# Fitting an antibody to a PTS sugar transporter subunit IIB

How does an antibody grip a surface that is greasy in one place and charged in the next? This site on the PTS sugar transporter subunit IIB sets methionines among lysines and aspartates. Covering a methionine generally pays, whereas taking water away from a charge costs energy unless a polar partner replaces it.

The target sequence: MKKILLACSAGMSTSLLVTKMEQHVAAIGEDVKIWAVGQDKAKTEMANADVVLIGPQMSFLKGELQQAADQYGIKVDVIDMMAYGMADGKKAYEQALSLIG

The starting binder, an antibody Fv: VH: QVQLQQSGAELVKPGASVKLSCKASGYTSTKYYMYWVKQRPGQGLEWIGEIDAGDGDTNFNEKFKSKATLTVDKSSSTAYMQLSSLTSEDSAVYYCTRIYSGVYWGQGTLVTVSA VL: DIQMTQSPASLSVSVGETVTITCRASENIMPFLAWYQQKQGKSPQLLVYATKKLADGVPSRFSGSGSGTQYSLKINSLQSEDFGSYYCQHFSTLPYTFGGGTKLEIK

All structures here, and all verdicts on whether binding rises, falls or holds, are computed rather than measured. The prefixes H: and L: mark the binder's heavy and light chains, and target residues have no prefix. Numbering runs sequentially along each chain.

## H:D52N and H:Y100R

Adding H:D52N and H:Y100R to the starting binder should make binding far weaker. H:Asp52, in CDR-H2, forms a salt bridge with Lys90, while H:Tyr100, in CDR-H3, rests against Asp80, Met82, Ala83 and Lys91. The mutant cannot be placed reliably on the target. It removes a negative charge beside one lysine and adds a positive charge near another, and either could be responsible.

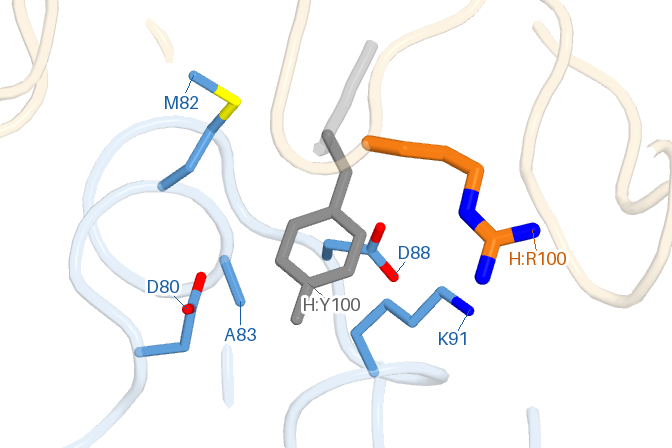
H:Y100R overlaid on the earlier pose, with the old side chain gray, the new one orange, and target residues Asp80, Met82, Ala83, Asp88 and Lys91 blue. Each close-up shows one of several predicted models, with close polar atoms joined by dashes; the text goes by what most predictions agree on, which may be fewer bonds.

## H:Y33W and H:Y35I

The predicted outcome of H:Y33W with H:Y35I is a large loss of binding. In CDR-H1, H:Tyr33 lies against Asp88 and Lys90, and H:Tyr35 grazes Lys20 and Met86. No dependable complex emerges. Tryptophan may crowd the site, or isoleucine may leave a gap.

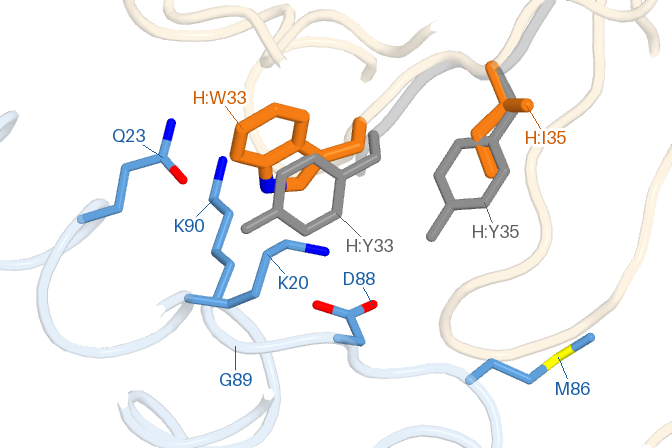
H:Y33W and H:Y35I overlaid on the earlier pose, near target Lys20, Met86, Asp88 and Lys90.

## L:L94H

Under L:L94H, modelled binding is much worse. L:Leu94, in CDR-L3, has no persistent target contact in the starting design, and the mutant's placement is uncertain, so the contacts do not explain the loss.

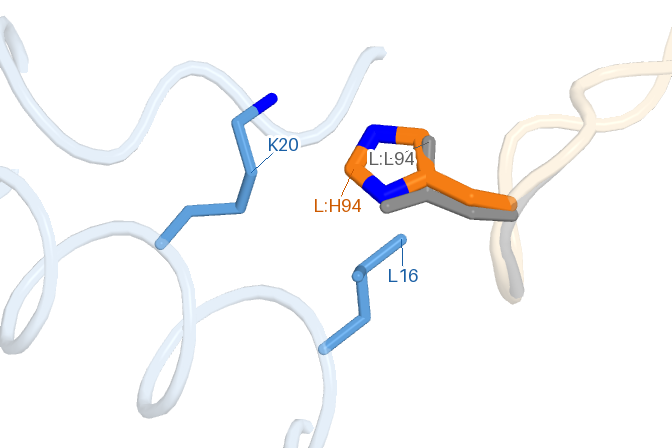
L:L94H overlaid on the earlier pose, with target Leu16 and Lys20.

## L:L94M

Evaluated next, L:L94M is predicted to hurt binding badly. Again there is no trustworthy complex to inspect. Methionine is nonpolar like leucine, which suggests that shape matters here and greasiness alone is not enough.

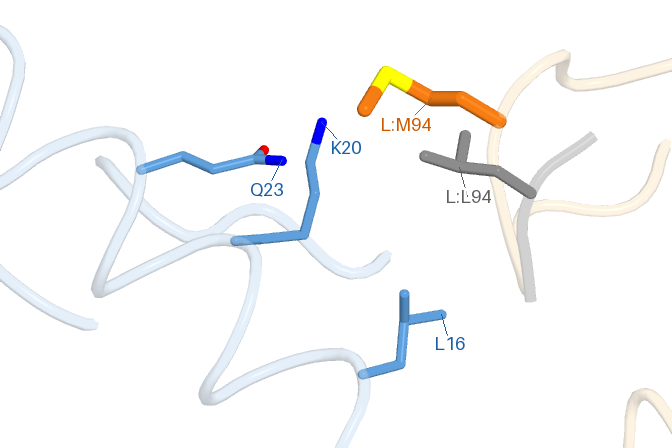
L:L94M with target Leu16, Lys20 and Gln23.

## H:E50W and L:M30Q

Carrying H:E50W and L:M30Q, the binder is expected to bind far worse than the starting design. H:Glu50, in CDR-H2, makes a salt bridge with Lys20, and L:Met30, in CDR-L1, leans on Met12. The mutant finds no clear binding position. Tryptophan cannot supply the charge and glutamine is a more polar neighbour for methionine, but their effects cannot be separated.

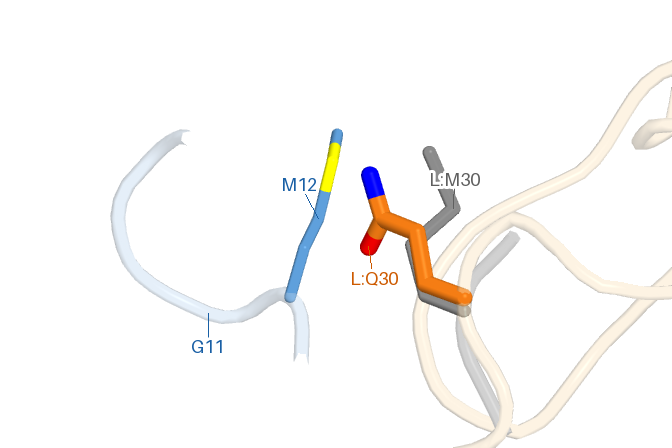
L:M30Q overlaid on the earlier pose, beside target Gly11 and Met12.

## H:Y33H and H:D52E

The affinity of the H:Y33H and H:D52E mutant is estimated to be far below that of the starting design. Both original residues touch Lys90, and their replacements cannot be located with confidence. Glutamate keeps the negative charge, so its extra length, the smaller histidine ring, or both may spoil the fit.

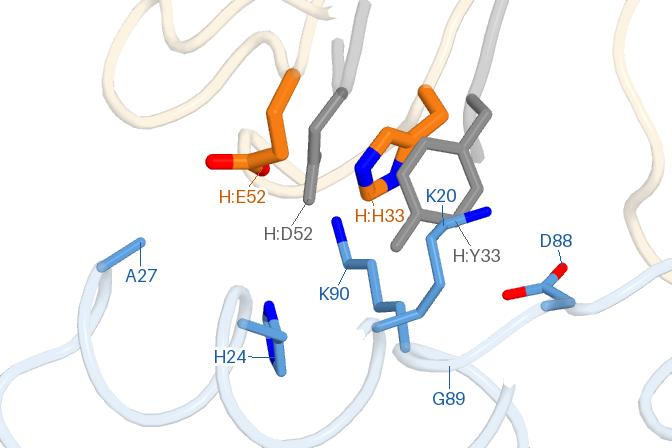
H:Y33H and H:D52E overlaid on the earlier pose, near target His24, Asp88 and Lys90.

## H:Y100F

Adding H:Y100F should weaken binding greatly. Phenylalanine keeps the ring that meets Asp80, Met82, Ala83 and Lys91, yet the bound arrangement becomes uncertain. Packing alone does not explain this, though the missing hydroxyl may suit the charged neighbours.

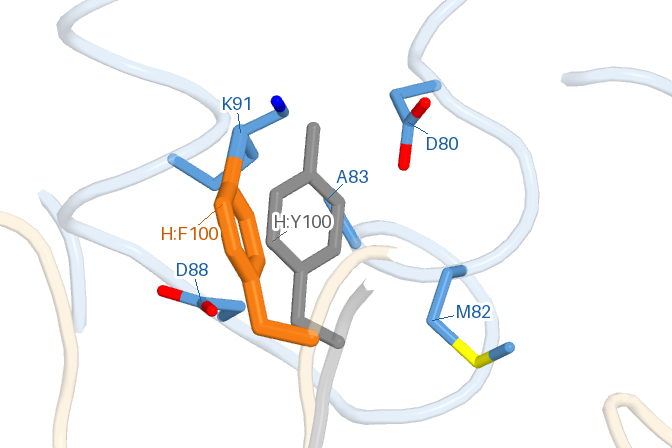
H:Y100F among target Asp80, Met82, Ala83, Asp88 and Lys91.

## H:D52Y

For engagement of the target, the computed outcome of H:D52Y is a heavy loss. A bulky, neutral ring replaces the small carboxylate paired with Lys90, and no reliable complex results. Lost charge and crowding are both plausible causes.

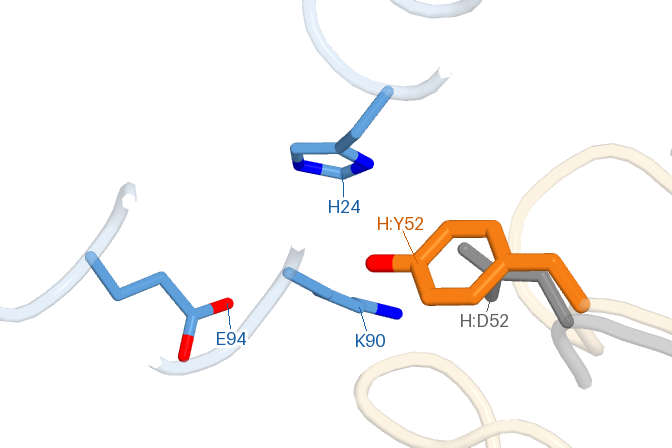
H:D52Y overlaid on the earlier pose, with target His24, Lys90 and Glu94.

## L:F91E and L:L94F

Under L:F91E and L:L94F, predicted binding is far worse. In CDR-L3, L:Phe91 covers Met86, while L:Leu94 has no regular partner. The new contacts are uncertain. A carboxylate is probably a poor match for methionine, but replacing L:Leu94 has already been costly by itself.

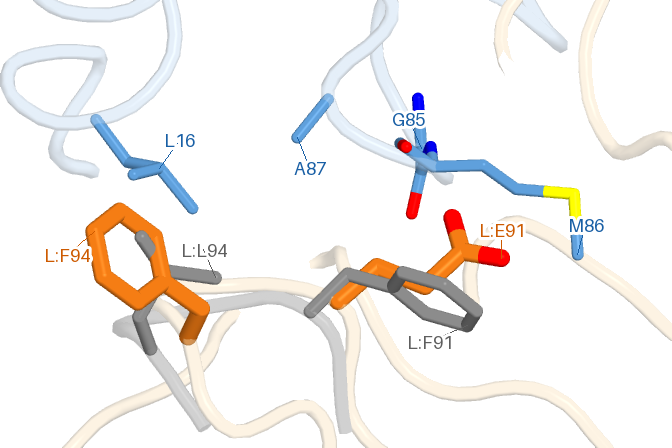
L:F91E and L:L94F overlaid on the earlier pose, near target Leu16, Gly85, Met86 and Ala87.

## H:K31Y and L:N28R

Evaluated together, H:K31Y and L:N28R are predicted to hurt binding severely. In CDR-H1, H:Lys31 makes a backbone hydrogen bond to Lys91. H:Tyr31 bonds to Lys90 instead and packs against it and His24. Neither L:Asn28 nor L:Arg28, in CDR-L1, holds a target contact.

Elsewhere, H:Tyr100 gains packing and a hydrogen bond with Glu94, and H:Ser101 bonds to Lys91. However, H:Thr30 loses its backbone bond to Lys90, H:Asp52 its packing there, and H:Tyr32 its packing on Lys91. The heavy chain seems to shift, with the new contacts failing to repay the old.

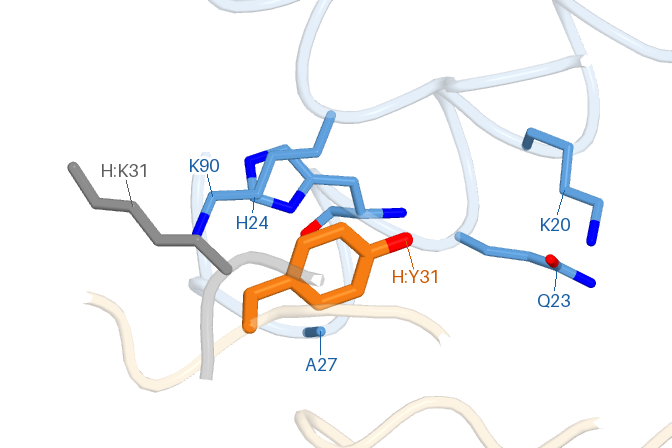
H:K31Y with the old binder overlaid on the new pose, near target His24, Ala27 and Lys90.

## H:D57G

Carrying H:D57G, the binder is predicted to bind better than the starting design. H:Asp57, in CDR-H2, packs against Gln23 and hydrogen-bonds to it, whereas glycine makes no lasting contact. Losing contacts does not explain a gain. Perhaps glycine relaxes the loop or avoids the cost of partly burying a charge. This mutant becomes the best design so far, and H:D57G is carried forward.

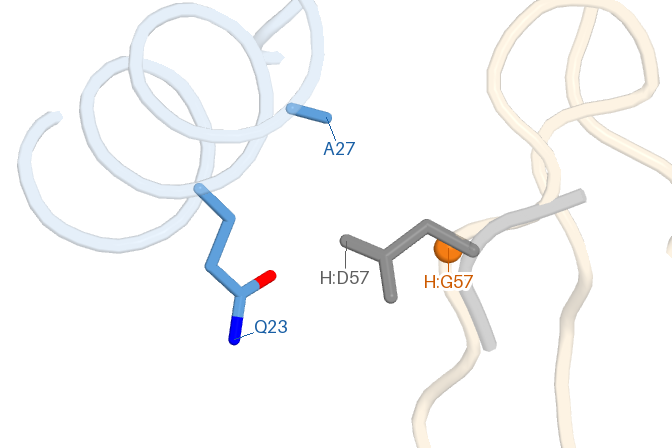
H:D57G beside target Gln23 and Ala27.

## H:N59Y and L:L94V

With H:N59Y and L:L94V, affinity is estimated to be much lower than that of the best design so far. In CDR-H2, H:Tyr59 keeps the asparagine's hydrogen bond to Gln23 and adds packing against Lys20 and Gln23. L:Leu94 rests on Leu16 in the H:D57G design, and the shorter valine hardly reaches it. That fits the earlier sensitivity of L:Leu94, although the tyrosine may contribute.

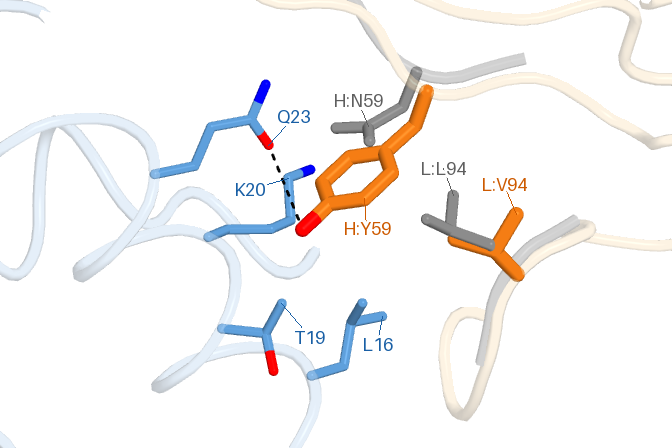
H:N59Y and L:L94V with target Leu16, Thr19, Lys20 and Gln23.

## H:D52N

Adding H:D52N alone to the best design so far should make binding far weaker. The salt bridge and packing with Lys90 disappear, and asparagine only brushes Lys90 and His24. H:Lys31 and H:Tyr32 also lose their contacts with Lys91, and H:Asp55 its hydrogen bond to His24. Since asparagine is about the size of aspartate, the charge probably anchors this region.

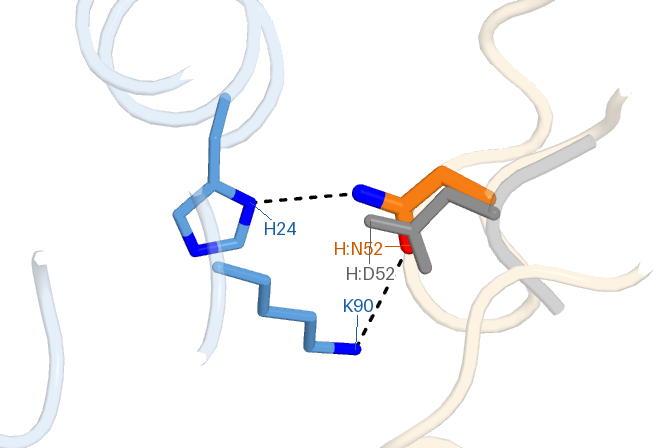
H:D52N beside target His24 and Lys90.

## L:F32Y

The expected outcome of L:F32Y is a large drop in binding. L:Phe32, in CDR-L1, sits against Ser13, Tyr84 and Gly85, while the mutant has no well-defined bound position. There may be no room, or no polar partner, for the added hydroxyl.

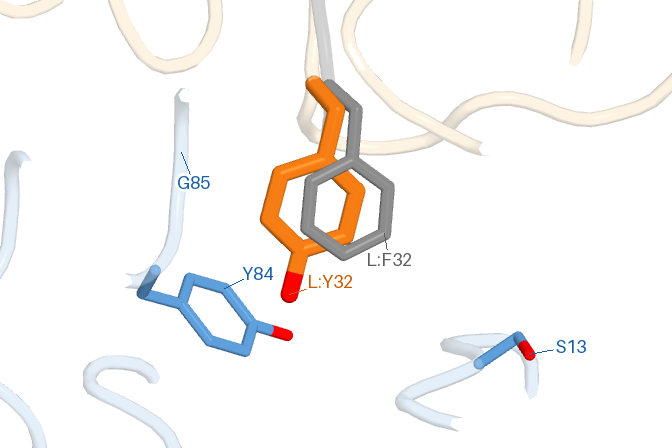
L:F32Y overlaid on the earlier pose, with target Ser13, Tyr84 and Gly85.

## H:D55T and H:S101T

Under H:D55T and H:S101T, modelled binding is better. In CDR-H2, H:Thr55 keeps the aspartate's packing against Ala27 but gives up its hydrogen bond to His24. In CDR-H3, H:Thr101 only skims Met82, as serine does. A neutral, methyl-bearing residue may suit Ala27 better, but neither substitution can claim the gain alone. Both are carried forward.

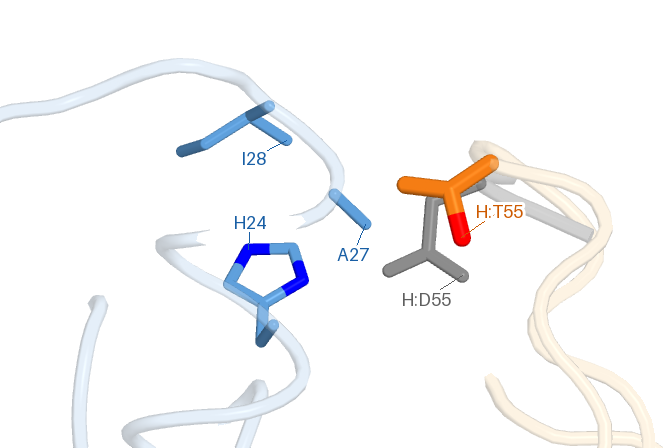
H:D55T with target His24, Ala27 and Ile28.

## H:Y32L

Evaluated on that design, H:Y32L is predicted to hurt binding sharply. H:Tyr32, in CDR-H1, lies against Lys91, whereas leucine merely brushes Lys90. H:Ile99 gains packing on Met82 and H:Tyr100 a backbone bond to Lys91. But H:Tyr33 loses its hydrogen bond to the Lys90 backbone, and H:Tyr100 its packing and hydrogen bond with Asp80. The ring may help hold both loops in position.

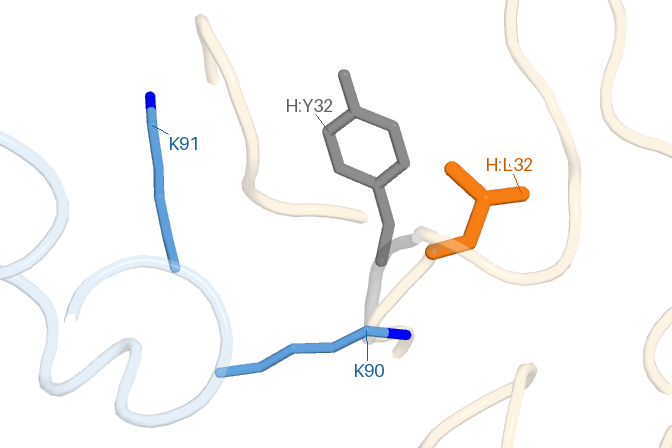
H:Y32L beside target Lys90 and Lys91.

## What this target wants

The best design overall carries H:D55T, H:D57G and H:S101T. Its interface is modelled with confidence, and it is predicted to bind better than the start.

Its sequence: VH: QVQLQQSGAELVKPGASVKLSCKASGYTSTKYYMYWVKQRPGQGLEWIGEIDAGTGGTNFNEKFKSKATLTVDKSSSTAYMQLSSLTSEDSAVYYCTRIYTGVYWGQGTLVTVSA VL: DIQMTQSPASLSVSVGETVTITCRASENIMPFLAWYQQKQGKSPQLLVYATKKLADGVPSRFSGSGSGTQYSLKINSLQSEDFGSYYCQHFSTLPYTFGGGTKLEIK

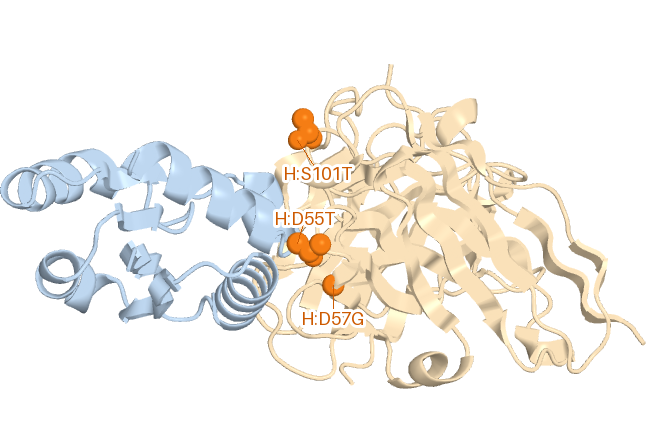
The whole complex, with the target pale blue, the binder pale orange, and side chains that differ from the start as orange spheres.

The predictions favor a short carboxylate at H:Asp52 for Lys90 and tyrosines at H:Tyr32 and H:Tyr100 around Lys91. H:Tyr100 also hydrogen-bonds to Asp80 in this design, which may explain why phenylalanine falls short. On the light chain, they favor an unadorned ring at L:Phe32 and leucine's shape at L:Leu94, against Leu16.

The modelled interface also uses the charge of H:Glu50 for Lys20, the ring of H:Tyr33 for Asp88 and Lys90, and nonpolar L:Met30 and L:Phe91 for Met12 and Met86, though these were only changed alongside other positions. H:Ile99, H:Val103, L:Leu46 and L:Tyr49, all untested, complete the cover over Met86.

The apparent room for change lies in CDR-H2, where the predictions favor glycine at H:57 and, together with H:S101T, threonine at H:55. The same predictions argue against neutralizing the partner of Lys90, treating tyrosine and phenylalanine as interchangeable, and assuming that extra contacts will improve predicted binding.